User: A serine in an Asp-Ser motif stands out at this site, at the start of a helix. What is the target, and what is the binder?

Reply: The target comes from a bacterial carrier domain-containing protein, and in such domains that serine typically bears the phosphopantetheine arm. The binder is a helical minibinder of 88 residues. All structures and outcomes here are model predictions, untested by experiment.

Target sequence: MTQEEINQRLSQLFKTVFKQPDLEIAPEMTASDVEGWDSITHLDLITAVEGEFNIEINGFDVMGLQNVGDLEKLVARKLEE

Starting binder: NNNAEEAERARKRRIAERLLSLMADLLEEVEGGEELIRRAREKLERDPERTAAAVLDFWEEYIVPNMGELSLEEIIELILEFLEELVQ

Predicted starting complex, target first:
Amino acid sequence: MTQEEINQRLSQLFKTVFKQPDLEIAPEMTASDVEGWDSITHLDLITAVEGEFNIEINGFDVMGLQNVGDLEKLVARKLEE
Amino acid sequence: NNNAEEAERARKRRIAERLLSLMADLLEEVEGGEELIRRAREKLERDPERTAAAVLDFWEEYIVPNMGELSLEEIIELILEFLEELVQ
């Protein structure tokens, strides 16, 4: 799966989870940049990512996520494993 | 209405289960951690609404505000203290 495909699928998940069809993601974006992104919806997003890519995101992975770029890299890493 | 309330309760339970799984990951190498998680899951099964609320409140009150400031070891200590209290 290419980086561009990961980005496109992740972009769609963000729009769905946060109910913002016009939302565009960027690597530097954090929870403070997205309306409705709180501790609860963060976990909803993580669950959606696991289902979309058929990967497991563990507690250490979650604690290391600071922005969208980190999430993209995590997905890429999990798919290589 | 009752359907909306039931859906919200189910959502909170799923999130609490997810949080316990994340805590279990962090406690994997911690002595006693597996037993605490097992007992926490049993409590969530037997008293889901009250237990889920406790788990969510802990995460939002103690973990989220401090996530960027606390070391991993400090986070693990908070989780252990919470789980020990939860399962008593």
């Amino acid at each position: 799966m290419t980086q561009e495909e990961i980005n496109q699928r992740l972009s769609q998940l963000f729009k769905t989870v946060f109910k913002q069809p016009d939302l565009e993601i960027a690597p530097e974006m954090t929870a403070s940049d997205v309306e409705g992104w709180d501790s609860i919806t963060h976990l909803d997003l993580i669950t959606a990512v696991e289902g979309e890519f058929n990967i497991e995101i563990n507690g250490f992975d979650v604690m290391g996520l600071q922005n969208v770029g980190d999430l993209e890299k995590l997905v890429a890493r999990k798919l290589e494993e | 209405n009752n359907n909306a309330e039931e859906a919200e309760r189910a959502r909170k339970r799923r999130i609490a289960e997810r949080l316990l799984s994340l805590m279990a990951d962090l406690l994997e190498e911690v002595e006693g951690g597996e037993e605490l998680i097992r007992r926490a899951r049993e409590k969530l099964e037997r008293d889901p609404e009250r237990t889920a609320a406790a788990v969510l409140d802990f995460w939002e009150e103690y973990i989220v505000p401090n996530m960027g400031e606390l070391s991993l070891e400090e986070i693990i200590e908070l989780i252990l203290e919470f789980l020990e209290e939860l399962v008593q």

User: What does the mutation Ile15Val do? The binder's Ile15, in helix 1, rests against the target's Ile40.

Reply: It is predicted to be neutral, so the starting design remains the incumbent, the best so far. Valine still reaches Ile40, which suggests that the lost methyl group is dispensable in this setting.

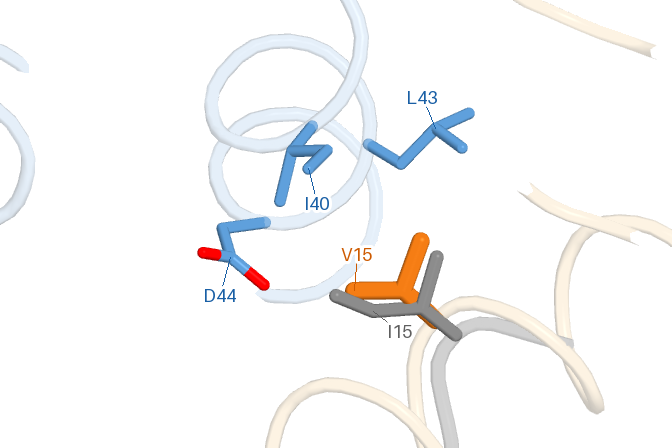
Ile15Val beside the target's Ile40, Leu43 and Asp44, with the old side chain gray, the new one orange and target residues blue. Here and below, any dashes link polar atoms that lie close in one sampled model; the text goes by what most predictions agree on, which may be fewer bonds.

User: In helix 3, Glu60 hydrogen-bonds to that serine, the target's Ser39. What about Glu60Leu?

Reply: This mutant is predicted to be deleterious and is set aside. The model cannot place it on the target with confidence. A leucine side chain cannot hydrogen-bond, so the serine probably loses its polar partner.

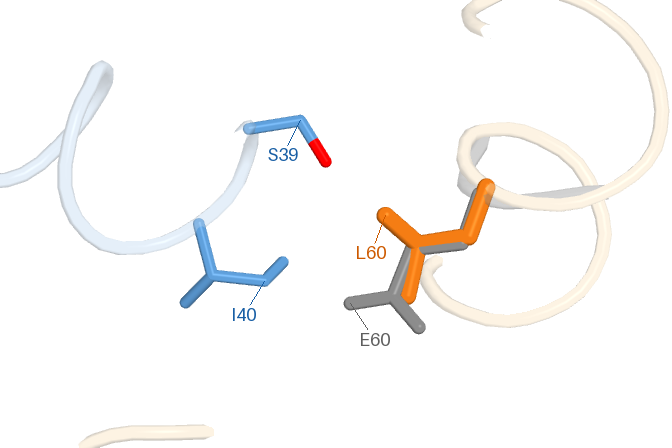
Glu60Leu with the target's Ser39 and Ile40.

User: Arg18, in helix 1, forms a salt bridge with the target's Glu50 and a hydrogen bond to the backbone of its Ile57. How does Arg18Leu fare?

Reply: The prediction is deleterious, and the arginine stays. No reliable binding geometry emerges. Leucine has neither the charge nor the hydrogen-bond donors of arginine, which likely explains the loss.

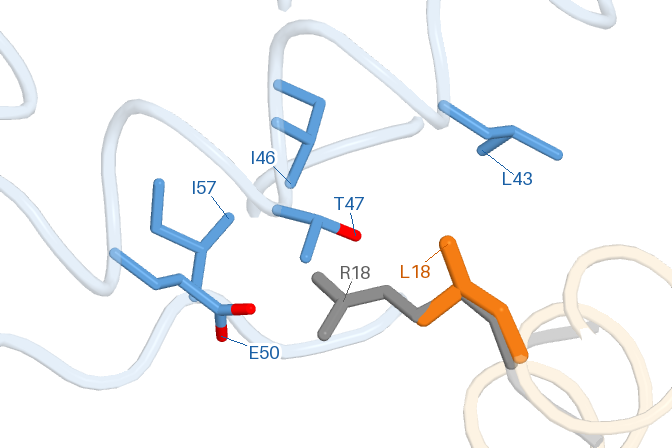
Arg18Leu among the target's Leu43, Ile46, Thr47, Glu50 and Ile57.

User: Farther along helix 1, Asp25 lies against the target's Asn58 and Gly59 and hydrogen-bonds to the Gly59 backbone. And Asp25Phe?

Reply: It is predicted to be strongly deleterious and is dropped. The mutant's position on the target is uncertain. Phenylalanine cannot accept the backbone hydrogen bond, and its ring may also be too large so close to the target's main chain.

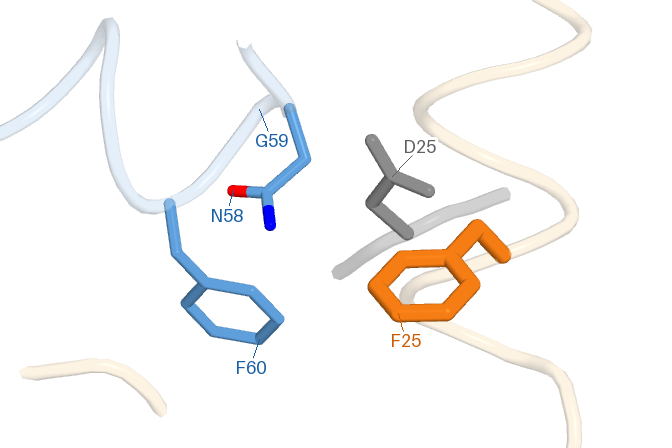
Asp25Phe next to the target's Asn58, Gly59 and Phe60.

User: Leu22, one turn back, covers the target's Gly59 and Val62. What happens with Leu22Gln?

Reply: Glutamine is predicted to be deleterious, so leucine is retained. The modelled complex is too uncertain to read contacts from. Plausibly, a polar amide gives up water here and gets little in return from a nonpolar surface.

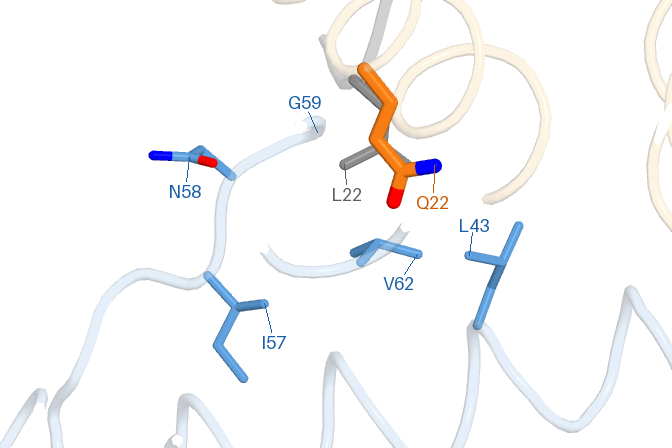
Leu22Gln with the target's Leu43, Ile57, Asn58, Gly59 and Val62.

User: Leu19, also in helix 1, touches the target's Leu43. What is the effect of Leu19Met?

Reply: The mutation is predicted to be beneficial, and this mutant becomes the incumbent. Methionine keeps the Leu43 contact, while the binder's Arg18 gains a hydrogen bond to the target's Thr47. The flexible, unbranched side chain may let the helix settle more comfortably.

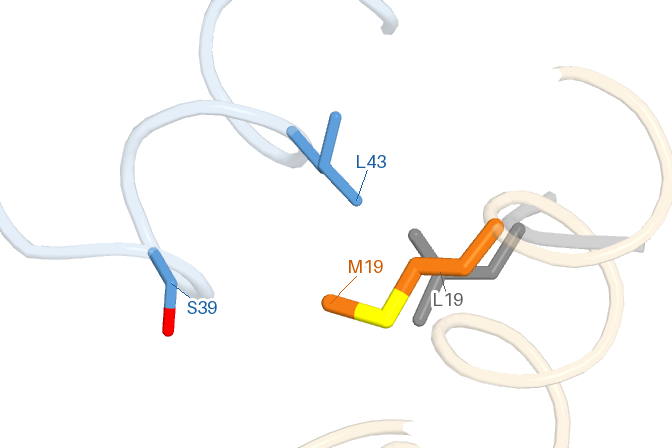
Leu19Met beside the target's Ser39 and Leu43.

User: With Met19 in place, what about Asp25Ala, at the binder residue that bonds to the target's Gly59 backbone?

Reply: It is predicted to be severely deleterious, with no dependable placement on the target, and Asp25 stays. Since a small side chain does as poorly as a large one, the missing hydrogen bond is a likelier common cause than crowding.

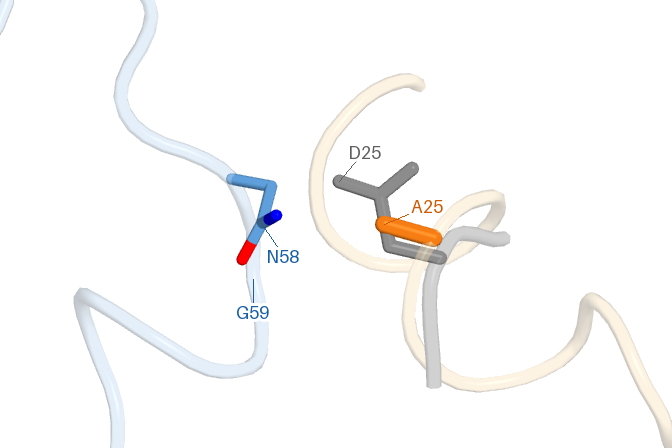
Asp25Ala facing the target's Asn58 and Gly59.

User: Val64 sits in a binder loop, against the target's Ser39. Does Val64Asn change anything?

Reply: The predicted effect is neutral, and the incumbent keeps valine. Asparagine only grazes Ser39, while the binder's Ile75 picks up contact with the target's Met63. Close packing from position 64 seems to matter little in this design.

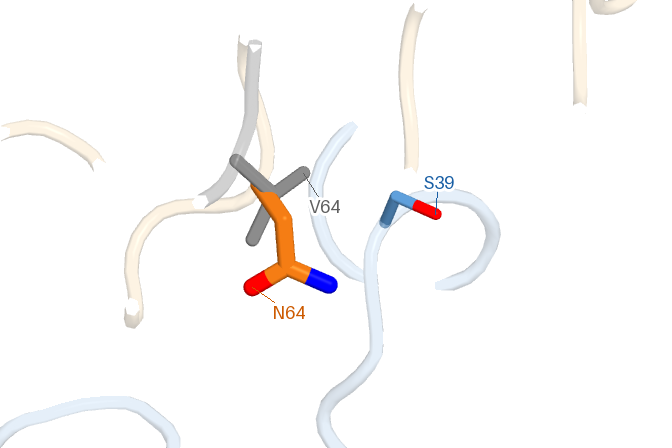
Val64Asn near the target's Ser39.

User: Back at the binder's Ile15, which contacts the target's Ile40, how does Ile15Leu compare?

Reply: Leucine is predicted to be deleterious and is not adopted. It still touches Ile40, so the contacts do not explain the result. Shape may matter, since isoleucine and valine both branch at the beta carbon and leucine branches farther out.

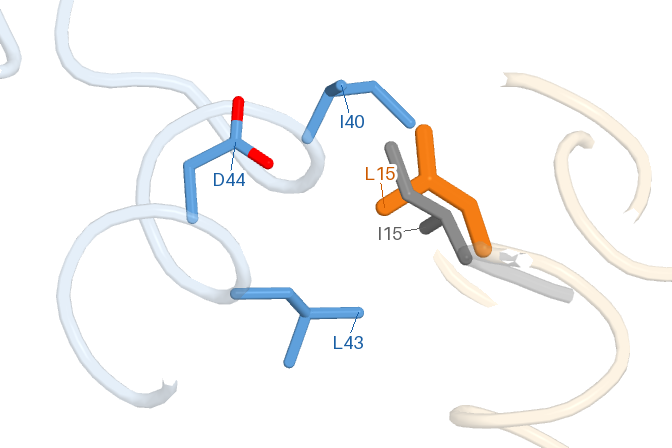
Ile15Leu with the target's Ile40, Leu43 and Asp44.

User: In the incumbent, Glu60 rests against the target's Ser39 without the hydrogen bond it had at the start. What does Glu60Asp do?

Reply: It is predicted to be strongly beneficial and joins Met19 in a new incumbent. Aspartate hydrogen-bonds to both the side chain and the backbone of Ser39, despite lying near the like charge of the target's Asp38. The binder's Ile15 and Arg18 now reach Leu43, and its Met19 reaches Ser39, although Arg18 loses Thr47 and Met67 loses Met63. The shorter side chain probably holds its carboxylate at a better distance from the serine, letting the surfaces close up.

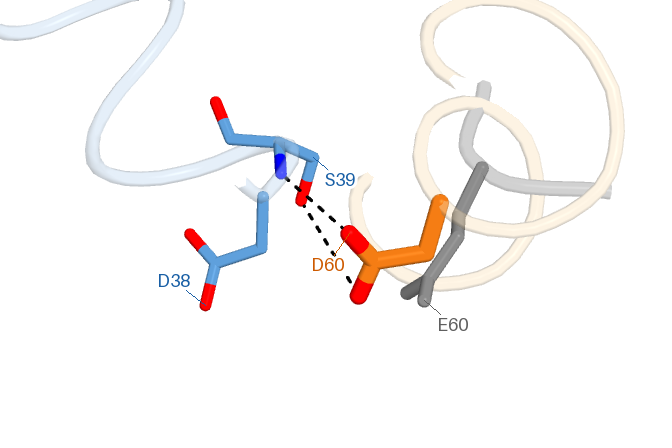
Glu60Asp beside the target's Asp38 and Ser39.

User: The binder's Ile15 now touches both Ile40 and Leu43 on the target. How does Ile15Val fare in this background?

Reply: This time it is predicted to be deleterious, so isoleucine stays. Valine touches the same residues, leaving the cause unclear, though it may fill the adjusted interface less fully. A mutation tolerated in one design need not be tolerated in its successor.

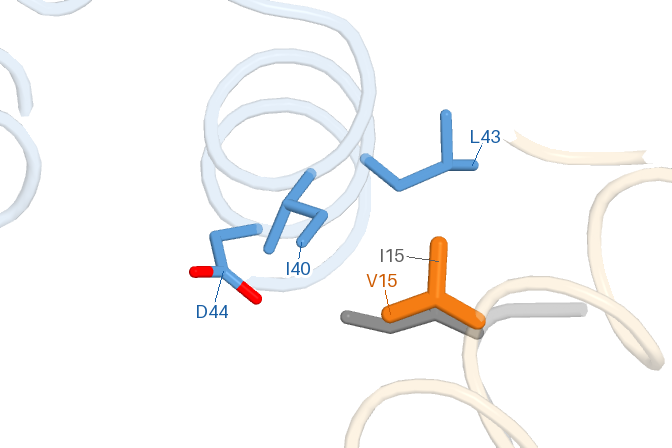
Ile15Val shown with the target's Ile40, Leu43 and Asp44.

User: Leu26, in helix 1, lies on the target's Gly59, Phe60 and Met63. What about Leu26Arg?

Reply: Arginine is predicted to be highly deleterious and is discarded. It meets the same target residues, but the binder's Leu72 loses contact with Phe60. A long, charged side chain likely disrupts this hydrophobic cluster, which offers it no acidic partner.

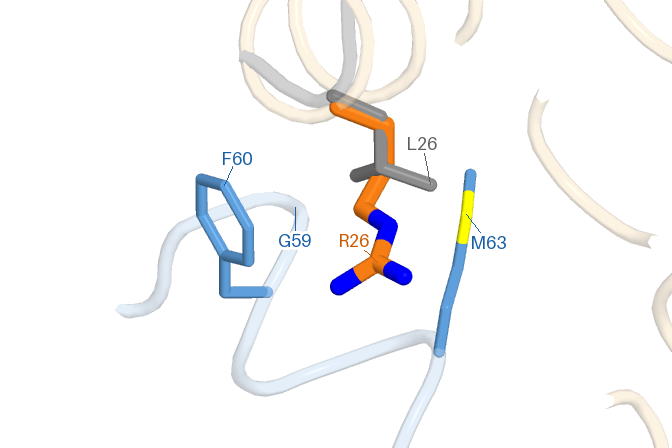
Leu26Arg against the target's Gly59, Phe60 and Met63.

User: The binder's Arg18 now leans on the target's Leu43, besides bonding to Glu50 and the Ile57 backbone. What does Arg18Leu do here?

Reply: The predicted effect is strongly deleterious, and the incumbent stands. Leucine keeps only the Leu43 contact. The binder's Trp59 also loses Leu43 and Val62, and its Met19 loses Ser39. New contacts elsewhere, including a salt bridge from the binder's Arg14 to the target's Asp44, do not compensate. Arginine's polar bonds appear to hold the surrounding interface in register.

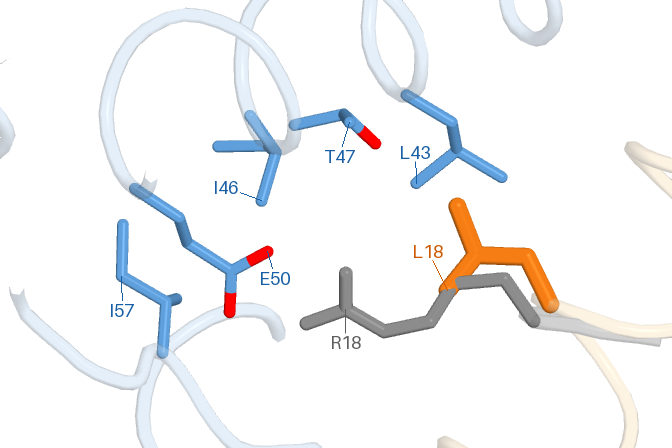
Arg18Leu shown with the target's Leu43, Ile46, Thr47, Glu50 and Ile57.

User: In helix 4, Leu72 contacts the target's Phe60. And Leu72Ile?

Reply: That swap is predicted to be neutral and is not carried forward. Isoleucine keeps Phe60 and also touches the target's Met63, so either hydrophobic shape seems to serve.

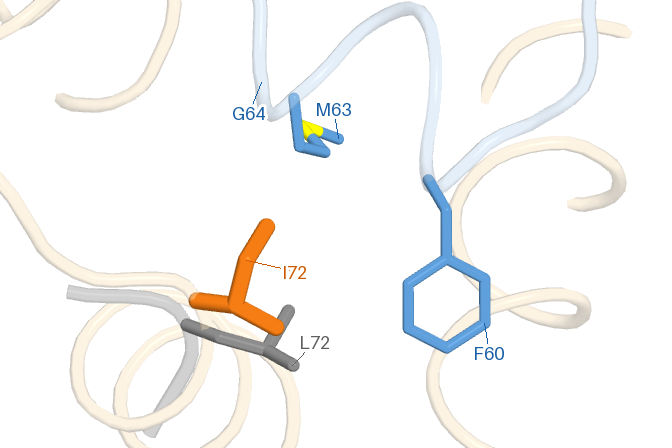
Leu72Ile near the target's Phe60, Met63 and Gly64.

User: What does Leu26Val do to the binder's contact with the target's Gly59, Phe60 and Met63?

Reply: Valine is predicted to be beneficial, and the incumbent now carries Met19, Val26 and Asp60. The contact partners are unchanged, so they do not account for the gain. A compact nonpolar side chain may simply fit this patch with less crowding, which would also agree with the arginine result.

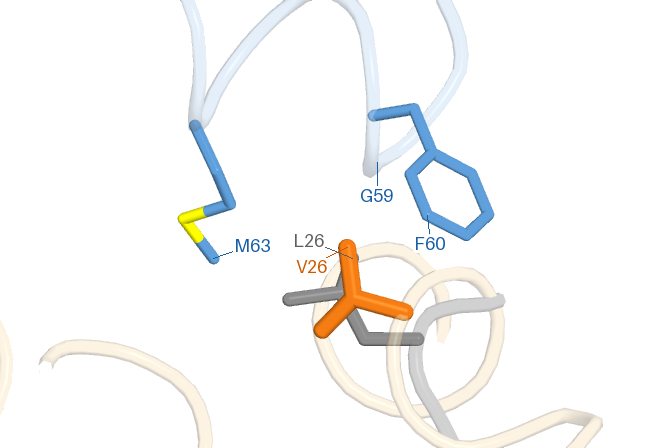
Leu26Val against the target's Gly59, Phe60 and Met63.

User: The binder's Asp60 hydrogen-bonds to the target's Ser39 while sitting near its Asp38. What about Asp60Asn?

Reply: The mutant is predicted to be neutral, so aspartate remains. Asparagine preserves the bonds to the serine's side chain and backbone and removes the like-charge pairing. Length and hydrogen bonding thus seem more important than charge, although relief of repulsion could be offsetting weaker bonds.

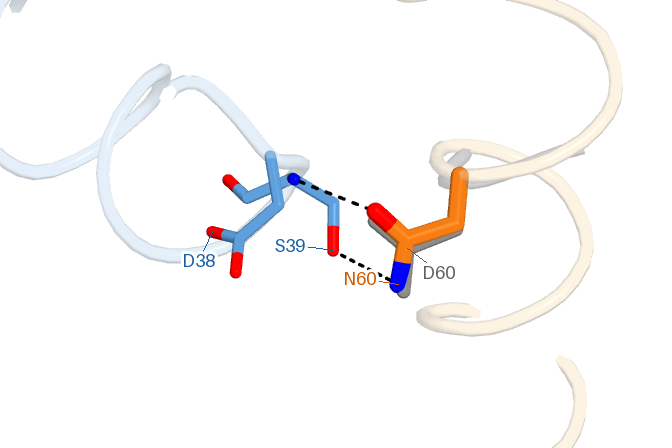
Asp60Asn beside the target's Asp38 and Ser39.

User: The binder's Asp25 still touches the target's Gly59 and bonds to its backbone. How does Asp25Gly fare?

Reply: It is predicted to be deleterious and is left behind. Glycine merely brushes the target's Phe60. The binder also loses the hydrogen bonds from Arg18 to Ile57 and from the Leu56 backbone to Ser39, plus Ile15's contact with Leu43, while Arg18 gains Thr47 and Leu72 gains Met63. As with phenylalanine and alanine, losing the Gly59 bond is the likely cause, and glycine may loosen the helix too.

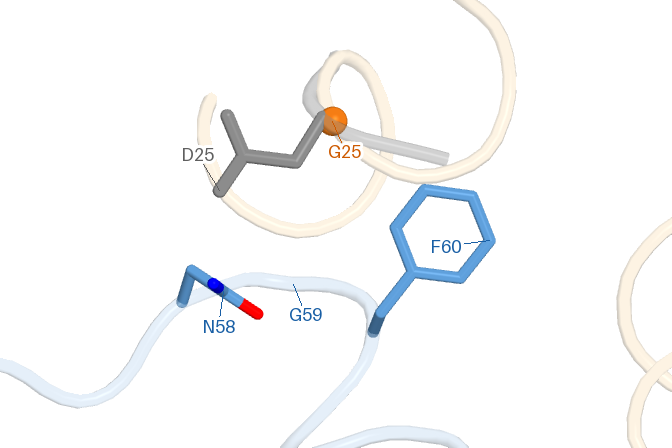
Asp25Gly with the target's Asn58, Gly59 and Phe60.

User: Glu84, in helix 4, has no lasting contact with the target. What does Glu84Arg do?

Reply: The charge reversal is predicted to be neutral, and glutamate stays. Arginine finds no stable partner on the target either, presumably because the position is too far from the interface.

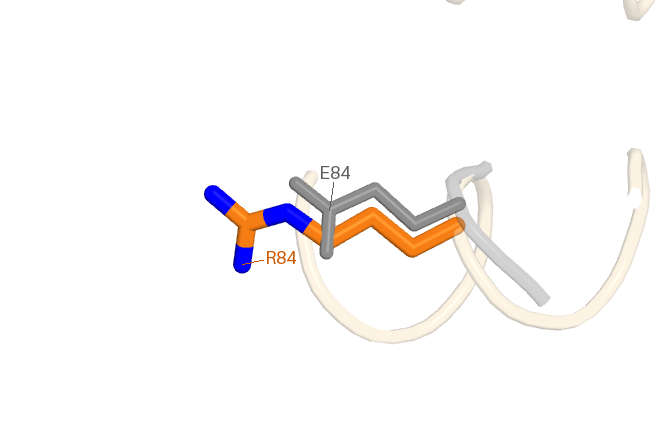
Glu84Arg, with no target residue close enough to be drawn.

User: Which design is best overall?

Reply: It is Leu19Met + Leu26Val + Glu60Asp, predicted to be far better than the start, with a confidently modelled interface.

Final binder: NNNAEEAERARKRRIAERMLSLMADVLEEVEGGEELIRRAREKLERDPERTAAAVLDFWDEYIVPNMGELSLEEIIELILEFLEELVQ

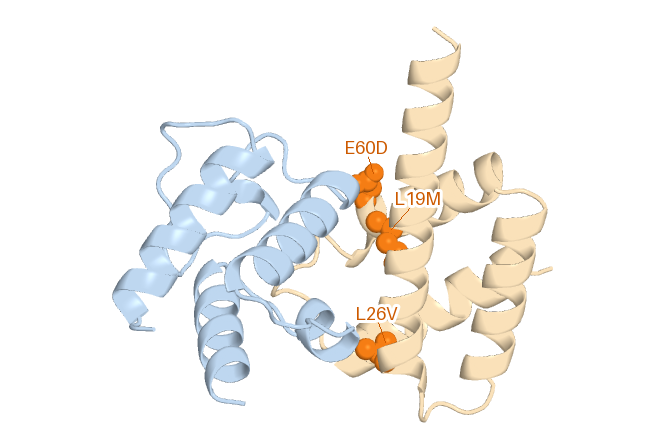
The whole final complex, with the target pale blue, the binder pale orange and the side chains that differ from the start as orange spheres.

User: So what does this target want from a binder?

Reply: The predictions favor polar anchors around a closely fitted hydrophobic surface. The target's Ser39 is best met by a short hydrogen-bonding side chain at binder position 60, aspartate or asparagine. Its Glu50 and Ile57 backbone call for arginine at 18, and its Gly59 backbone for aspartate at 25.

Between these anchors, the predictions favor isoleucine at 15 against the target's Ile40 and Leu43, methionine at 19 against Leu43, and leucine at 22 over Gly59 and Val62. The target's Phe60 and Met63 suit a compact valine at 26, with leucine or isoleucine at 72. The binder's Arg11, paired with Asp44, and Trp59, lying across Leu43 and Met63, also form part of the modelled interface, but no mutant probes them.

The changes to avoid, according to the predictions, are replacing an anchor with a side chain that cannot hydrogen-bond, putting a polar or charged group at 22 or 26, and reshaping position 15, where even conservative swaps can be costly.